# Editing a nanobody against an Acidobacteriota response regulatory domain

The target is a response regulatory domain-containing protein from unclassified Acidobacteriota.

Target sequence: MGEGTRVAMVVPNLFLRVPVEAAVRSAGFSALSFADAQQAERSGCEVVIADLEALGGDPAGAVRGLVGGGKTVLAFGPHVQGEMLAAARAAGAVVLPRSVFLTRLPELLAAAVGRSAT

Starting nanobody, numbered sequentially: QVQLVESGGGLVQAGGSLRLSCAASGSIDSDYSTGWYRQAPGKQRELVATIYSTGGPRYADSVKGRFTISRDNAKNTVYLQMNSLKPEDTAVYYCRHQLVWGYRLNIYWGQGTQVTVSS

Co-folded model of the target and the binder:
């Protein structure tokens, strides 16, 4: 049994969660879904994928909590929400527009677990 | 390409202090975040302290009040001041830099520096 890094997901929207979960598993990692950032923080997962729109009224605050707990946060949101995206980026997450997140996710996951991109 | 070099480890008696340094070489964007981790033999690696380009430092409960993380952007160096050291702090200490460049994420690890705390 190979040991896969566990990746926490805070992506409750099924249209977004299903393809992201599939991409995580295709990259060789275990995907674990959580209802909110606090549960993801407590999970022991080192990597967190978050839909910024699912993080409540203060997405940047939620990201700061995760990042301050040592998590690598890979986040996405609508490109038109520039202030939210910028605030989450300033809080320490890697933030991408939703439209390109899946395309970049395999590279981001490899980088996040400490493997050099091949 | 970035290489991280930890230094400042060594043997120290319980109650003593050490200051670890993590110097970055090569081209590096000033917008990096750093974590210090430690790994004792037979144990899993654990996070000790983090400092982010836009946020204040955070610490593991086991080191709060004893360890202080800081950074010197002019020298591209991050420090871990370790005071009131205990035998259970014995481990290899690693620094980790996280850099965001466009939509890319780069994670760099140092080779580690040994810290040994004798009773």
């Amino acid at each position: 049994m190979g040991e896969g890094t566990r990746v926490a997901m805070v992506v409750p929207n099924l249209f977004l969660r299903v393809p992201v979960e599939a991409a995580v598993r295709s990259a060789g990692f275990s995907a674990l879904s959580f209802a909110d950032a606090q549960q993801a923080e407590r999970s022991g997962c080192e990597v967190v994928i978050a839909d910024l729109e699912a993080l409540g009224g203060d997405p940047a605050g939620a990201v700061r909590g995760l990042v301050g707990g040592g998590k690598t946060v890979l986040a996405f949101g609508p490109h038109v929400q520039g202030e939210m995206l910028a605030a989450a980026r300033a809080a320490g997450a890697v933030v991408l527009p939703r439209s390109v997140f899946l395309t970049r996710l395999p590279e981001l996951l490899a980088a996040a677990v400490g493997r050099s991109a091949t | 390409q970035v290489q991280l070099v930890e230094s400042g480890g060594g043997l120290v008696q319980a109650g003593g202090s050490l200051r670890l340094s993590c110097a970055a070489s090569g081209s590096i964007d000033s917008d990096y975040s750093t974590g210090w981790y430690r790994q004792a033999p037979g144990k899993q690696r654990e996070l000790v302290a983090t400092i982010y380009s836009t946020g204040g430092p955070r610490y593991a409960d086991s080191v709060k009040g004893r360890f202080t993380i800081s950074r010197d952007n002019a020298k591209n160096t991050v420090y871990l001041q370790m005071n009131s050291l205990k035998p259970e702090d014995t481990a290899v200490y690693y620094c980790r830099h996280q850099l965001v460049w466009g939509y890319r994420l780069n994670i760099y690890w140092g080779q580690g520096t040994q810290v040994t705390v004798s009773s």

Every structure and outcome here comes from computational prediction, with nothing measured in an assay.

## Step 1: p.Tyr52Leu, p.Tyr103Trp and p.Ile107Leu

Together, these edits boost predicted affinity, and the variant becomes the baseline. In CDR2, Leu52 gives up the tyrosine's hydrogen bond to the backbone of target Val67, but rests against both that residue and Arg64. In CDR3, Trp103 keeps the tyrosine's contacts with target Leu96, Pro97 and Val100 and adds Arg104, while Leu107 meets target Ala112 as isoleucine did.

Elsewhere, binder Tyr37 and Leu47 engage target Gly70, binder Arg58 forms a salt bridge with target Glu41, and binder Thr54 loses its hydrogen bond to target Ala90. No single edit can claim the gain.

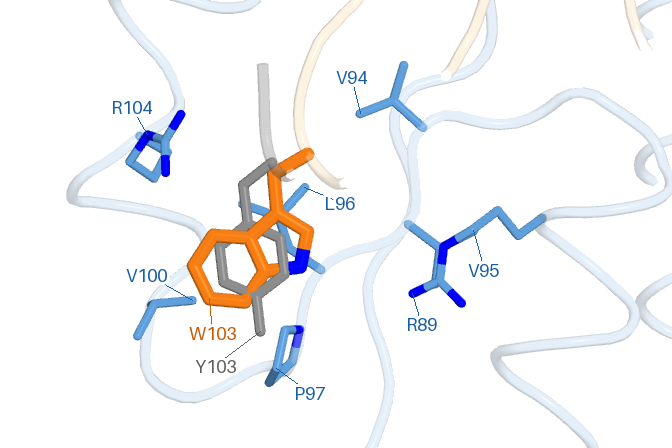
The p.Tyr103Trp edit, old side chain gray and new orange, with target residues including Leu96, Pro97, Val100 and Arg104 in blue. Throughout, dashed lines are the polar contacts of just the one model drawn; only those that persist from model to model count as bonds in the text.

## Step 2: p.Leu105Arg

This edit leaves the binder's predicted hold far looser than the baseline's, and is dropped. Leu105, in CDR3, nestles among target Thr72, Val94, Ala111 and Ala112, where a strand meets a helix. With arginine, the model cannot place the binder reliably. A long, charged side chain probably fits poorly on this largely nonpolar patch.

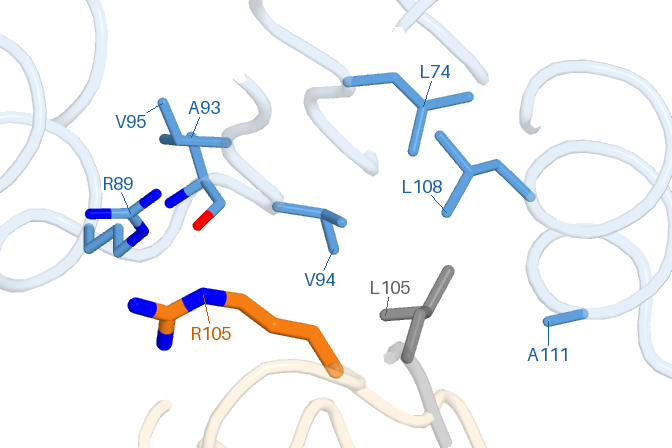
The p.Leu105Arg edit near target Val94, Leu108 and Ala111.

## Step 3: p.Arg58Phe

Following p.Arg58Phe, the modelled complex is about equally stable, so the baseline stands. Arg58, in CDR2, pairs with target Glu41, hydrogen-bonds to the Gly65 backbone and lies over Gly68. Phenylalanine keeps only the Gly68 contact, and binder Gln98 stops packing against target Thr72. Either arginine's polar bonds add little, or a flat ring over the glycine makes up for them.

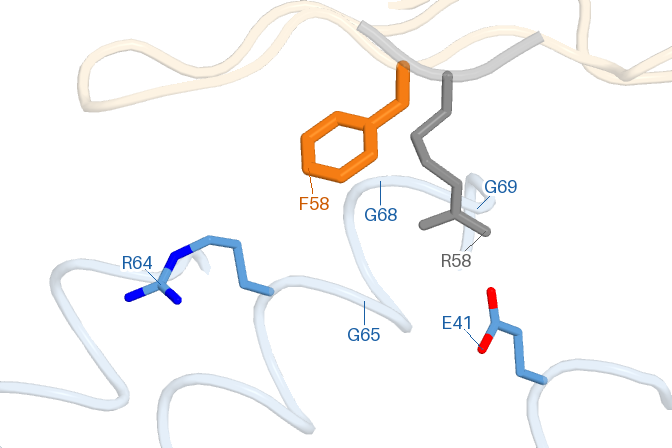
The p.Arg58Phe edit with target Glu41, Gly65 and Gly68.

## Step 4: p.Leu105Gln

With p.Leu105Gln, the nanobody is predicted to be a far looser binder than the baseline, which is retained. Leucine's fit against target Val94, Ala111 and Ala112 again gives way to an uncertain placement. Glutamine is neutral and nearer leucine's size, so polarity itself looks like the problem: a buried amide sheds water and needs hydrogen-bond partners in return.

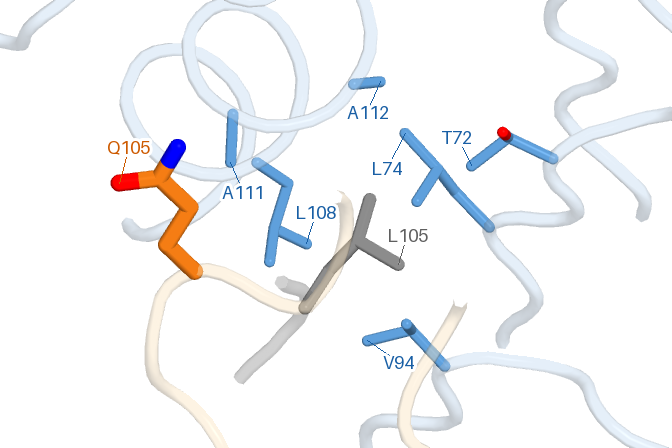
The p.Leu105Gln edit among target Thr72, Val94, Ala111 and Ala112.

## Step 5: p.Arg96Leu

Set against the baseline, the p.Arg96Leu variant shows indistinguishable predicted binding and is not adopted. Arg96, in CDR3, only grazes target Gly70 and Thr72. The leucine instead meets target Leu14, with the binder docked differently. The tie therefore compares different arrangements and says little about whether leucine suits the original site.

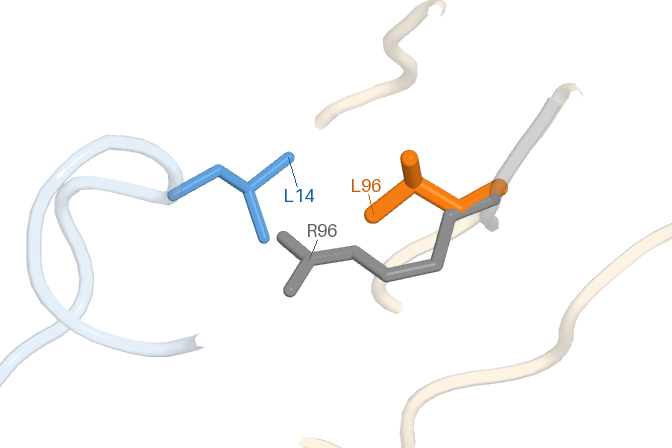
The p.Arg96Leu edit near target Leu14, with the old binder laid onto the new pose.

## Step 6: p.Val100Ala, p.Trp103Tyr and p.Arg104Ile

These CDR3 edits compromise predicted affinity, and none is kept. Binder Val100 sits against target Ala93 and Val94, whereas the shorter alanine makes no lasting contact. Tyr103 meets target Arg89 and Leu96, giving up tryptophan's other partners. Binder Ile104, like the arginine before it, only brushes target Val94 and Arg104.

Binder Gln98 also lets go of target Thr72, though binder Arg96 gains a bond to the target's Gly70 backbone. Reduced nonpolar packing is a plausible cause, but the edits cannot be separated here.

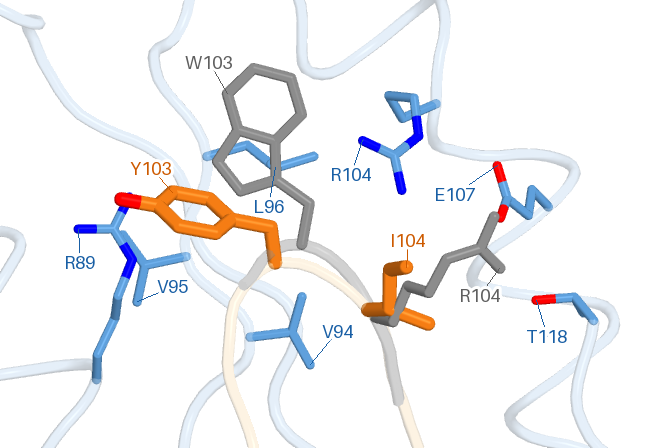
The p.Trp103Tyr and p.Arg104Ile edits with target Arg89, Val94, Leu96 and Arg104.

## Step 7: p.Leu52Ile

The swap leaves the predicted hold much as it was, and leucine stays. Both isomers lean on Arg64 and Val67 in a target helix. This spot appears to accept a medium-sized hydrophobic side chain regardless of where it branches.

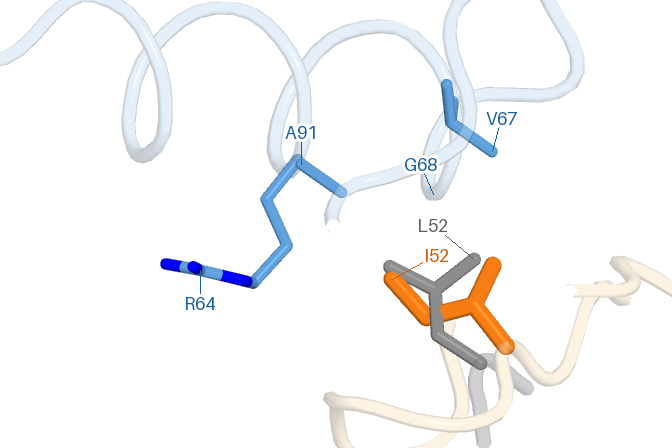
The p.Leu52Ile edit beside target Arg64 and Val67.

## Step 8: p.Thr50Gln

Following p.Thr50Gln, the complex is predicted to be far less stable, so threonine remains. This CDR2 residue sits against target Gly68 and hydrogen-bonds to its backbone. The glutamine variant has no dependable docking position. Glycine lets a partner come very close, and a longer side chain probably lacks room.

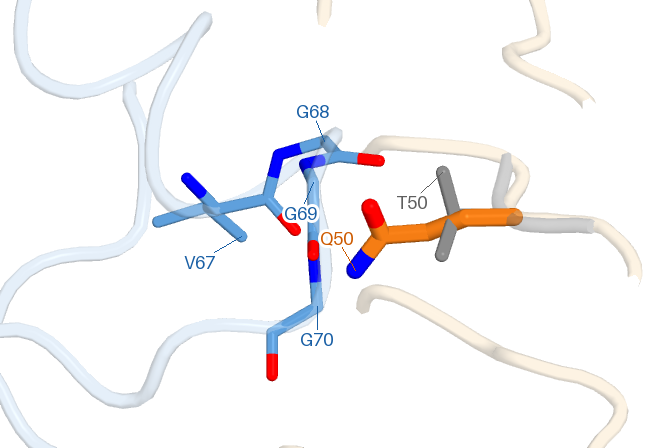
The p.Thr50Gln variant laid onto the earlier pose, near target Gly68, Gly69 and Gly70.

## Step 9: p.Arg58Tyr

This edit yields a binder predicted to be about as tight as the baseline, and is not carried forward. Tyrosine covers target Gly68 without arginine's bonds to Glu41 and Gly65, while binder Thr54 regains its bond to the target's Ala90 backbone. As with phenylalanine, a ring seems an adequate substitute.

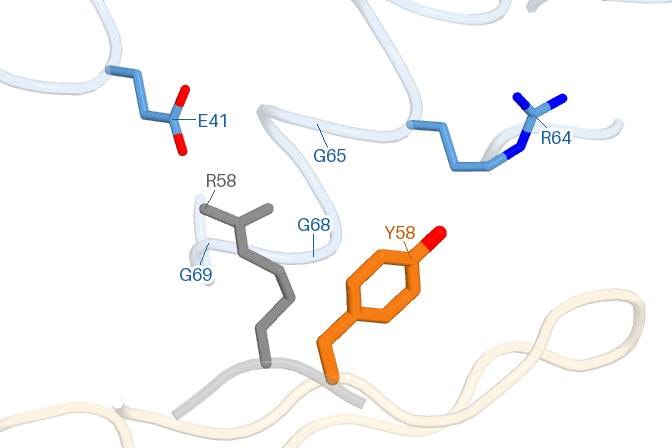
The p.Arg58Tyr edit with target Glu41, Gly65 and Gly68.

## Step 10: p.Asp31Glu

Compared with the baseline, this variant's computed binding is essentially unchanged, and aspartate stays. Asp31, in CDR1, just skims target Ala90, and glutamate finds no consistent partner. Lengthening an acid at the edge of the interface seems to matter little.

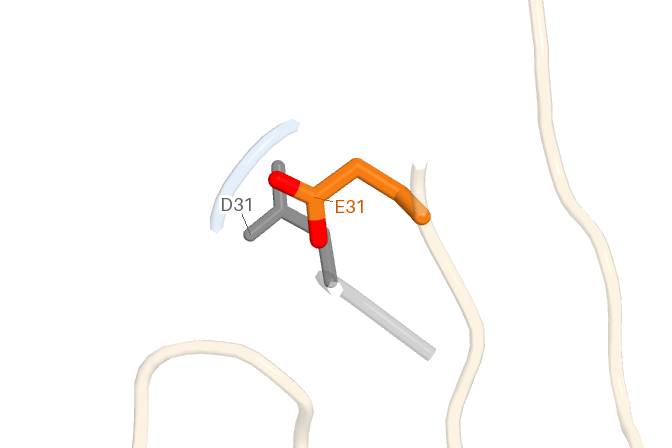
The p.Asp31Glu edit, with no target residue close enough to draw.

## Step 11: p.Arg58Gln

The p.Arg58Gln edit lowers predicted affinity and is set aside. Glutamine still touches target Gly68, but the bonds to Glu41 and Gly65 disappear, as does binder Gln98's packing against target Thr72. Phenylalanine lost the same contacts without penalty, so those losses alone cannot explain the result. Perhaps a ring or arginine's flat guanidinium group covers the glycine better than a small amide.

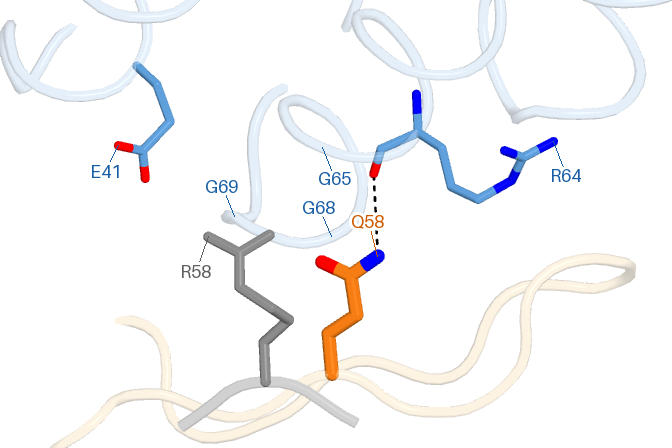
The p.Arg58Gln edit with target Glu41, Gly65 and Gly68.

## Step 12: p.Leu107Thr

This edit tightens the predicted hold, giving a new baseline. Leucine simply rested on target Ala112. Threonine hydrogen-bonds to the backbone of target Ala111, lies against Gly114 and pairs backbone to backbone with Arg115. Helix ends expose carbonyl groups, which likely makes a small hydroxyl-bearing residue a good match.

The surroundings shift too. Binder Gln44 bonds to target Arg6, and binder Arg96 and Trp109 bond to the backbones of target Gly70 and Val113, respectively. Binder Thr50 and Arg58 lose their polar bonds to the target.

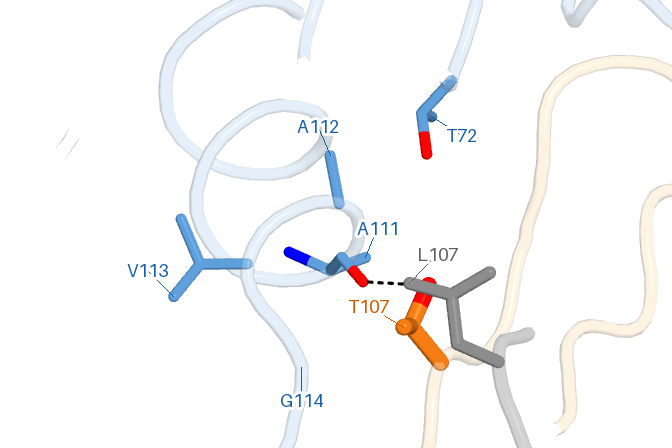
The p.Leu107Thr edit beside target Ala111, Ala112 and Gly114.

## Step 13: p.Trp103Tyr

Following p.Trp103Tyr, the modelled complex is more stable, and this variant becomes the baseline. Tryptophan's packing against target Leu96, Pro97 and Val100 is replaced by a hydrogen bond from the binder's backbone at Tyr103 to target Arg104. The smaller ring may let the loop settle differently.

This restores the starting residue, so tryptophan may not have driven the gain in step 1. Likewise, tyrosine may not have caused the loss in step 6, although position 107 has changed since then.

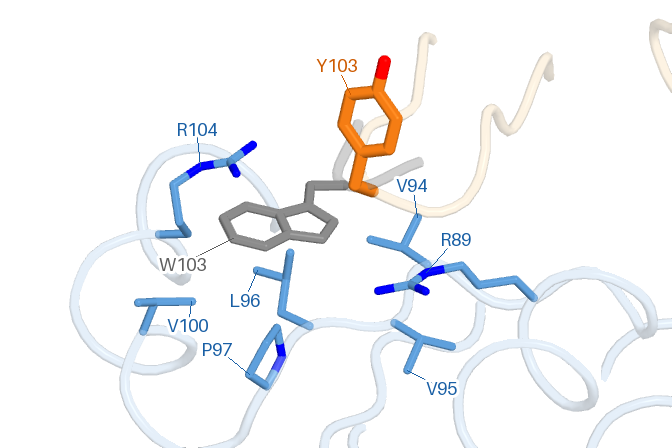
The p.Trp103Tyr edit with target Leu96, Pro97, Val100 and Arg104.

## Step 14: p.Arg104Leu

With p.Arg104Leu, the nanobody is predicted to be a far looser binder than the baseline, so arginine stays. It only grazes target Val94 and Arg104, and leucine grazes just Val94, which hardly explains so large a drop.

The cause may be indirect. Binder Gly102 loses its backbone pairing with target Val95, and binder Gln111 leaves target Ala117, although binder Leu105 picks up target Thr72. Arginine may help shape CDR3, which would also fit the decline when isoleucine replaced it in step 6.

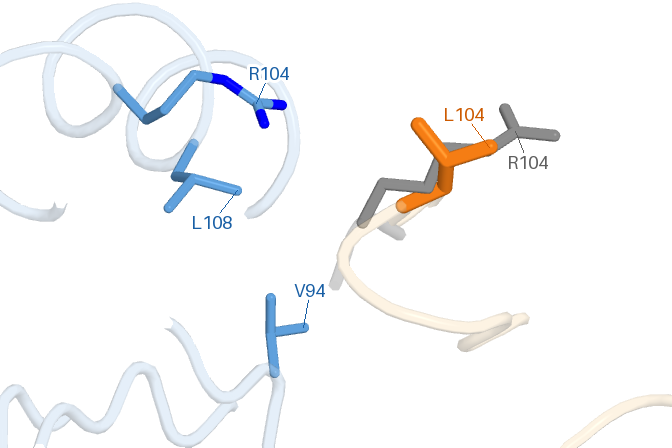
The p.Arg104Leu edit near target Val94, Arg104 and Leu108.

## Step 15: p.Thr50His, p.Gly102Leu and p.Thr107Trp

Set against the baseline, this variant's predicted binding is far inferior, and all three edits are discarded. Beforehand, binder Thr50 lightly touches target Gly68, binder Gly102 bonds through its backbone to target Arg89 and Val95, and binder Thr107 engages target Ala111, Gly114 and Arg115. Afterwards, no trustworthy arrangement emerges. Each edit adds bulk near the target's backbone, so crowding is plausible, but the blame cannot be assigned.

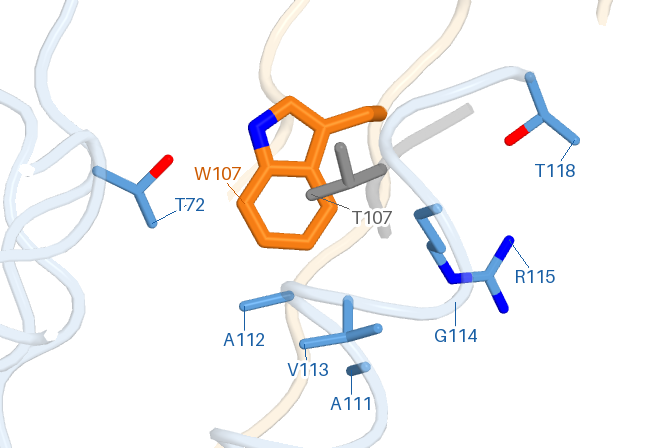
The p.Thr107Trp edit near target Ala111, Gly114 and Arg115.

## Step 16: p.Leu105Arg

On the current baseline, p.Leu105Arg severely compromises predicted affinity and is again dropped. Leucine now sits among target Val94, Leu108, Ala111 and Ala112, while arginine leaves the docking unresolved. The intervening gains evidently do not offset placing a charge on this hydrophobic patch.

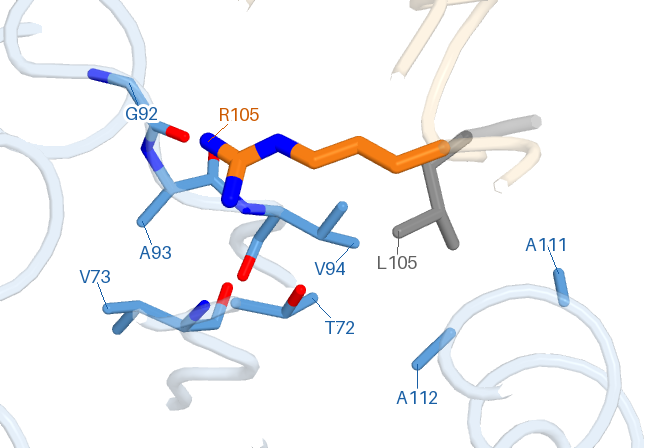
The p.Leu105Arg variant laid onto the earlier pose, near target Val94, Ala111 and Ala112.

## Step 17: p.Arg58Asn

This edit leaves the predicted hold far looser, and arginine is retained. By now Arg58 only lies over target Gly68, which asparagine also touches. Further away, binder Arg96 and Gly102 lose their bonds to the backbones of target Gly70 and Val95, respectively, while binder Tyr103 gains contact with target Pro97. As with glutamine, a small amide may support the binder less well than a broad side chain.

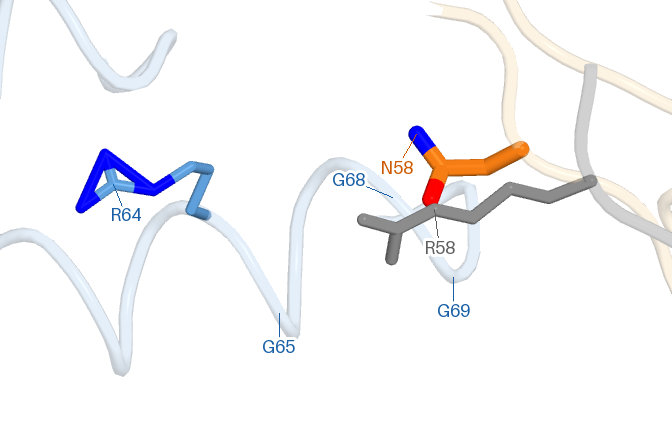
The p.Arg58Asn edit with target Arg64, Gly65 and Gly68.

## Step 18: p.Tyr32Phe

Following p.Tyr32Phe, the predicted complex is about as stable as before, and the baseline stands. Neither residue at this CDR1 position keeps contact with the target, so the hydroxyl seems dispensable. Binder Tyr103 gains a contact with target Arg89, without evident benefit.

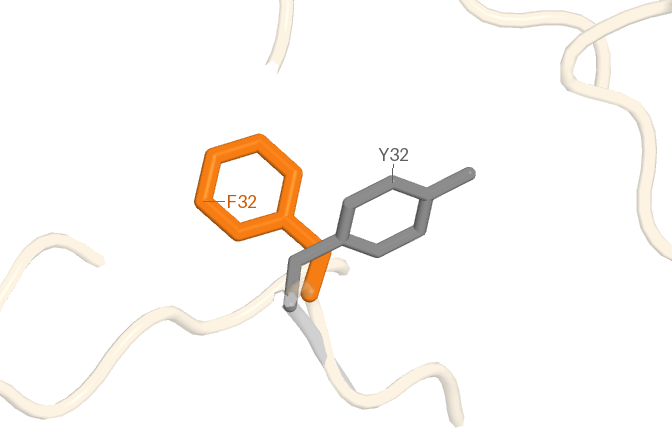
The p.Tyr32Phe edit, with no target residue close enough to draw.

## The final design

The best design is the baseline from step 13: QVQLVESGGGLVQAGGSLRLSCAASGSIDSDYSTGWYRQAPGKQRELVATILSTGGPRYADSVKGRFTISRDNAKNTVYLQMNSLKPEDTAVYYCRHQLVWGYRLNTYWGQGTQVTVSS

It differs from the start only by p.Tyr52Leu and p.Ile107Thr. Its predicted binding is far better, though the modelled interface is only moderately confident.

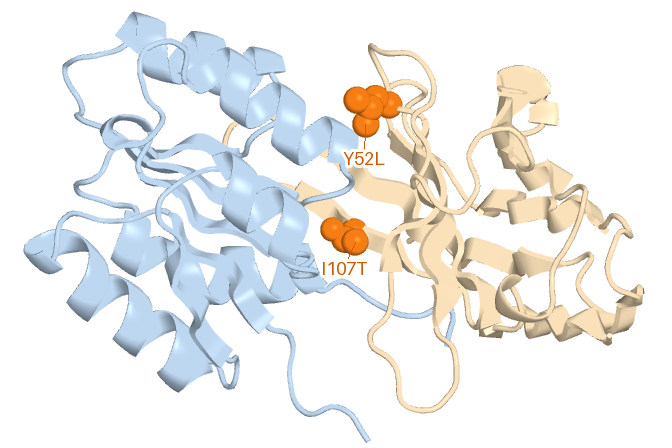
The final complex, target pale blue and binder pale orange, with side chains that differ from the start as orange spheres.

## What this target wants

In CDR3, the predictions favor a hydrophobic anchor at binder position 105, with leucine against target Val94, Leu108, Ala111 and Ala112. They prefer threonine to leucine at 107, where it bonds to the end of the target helix, and tyrosine to tryptophan at 103 once that threonine is present. Binder Arg104 is worth keeping despite its slight contact. Binder Val100 and Gly102 line the target strand at Val94 and Val95, though neither was edited alone.

Against the target's glycine-rich helix end, the predictions favor compact threonine at binder position 50, leucine or isoleucine at 52, and arginine or an aromatic ring at 58. Binder Arg96 and Gln98 add hydrogen bonds to target Thr72. The framework contributes too: Tyr37 and Leu47 meet target Gly70, Arg45 pairs with target Glu46, and Trp109 and Gln111 follow the target's tail.

The changes to avoid, by these predictions, are polar or charged residues at binder position 105, amides at 58, leucine at 104, a longer side chain at 50 and probably added bulk at 102 or 107. Conservative CDR1 edits at 31 and 32 make little computed difference.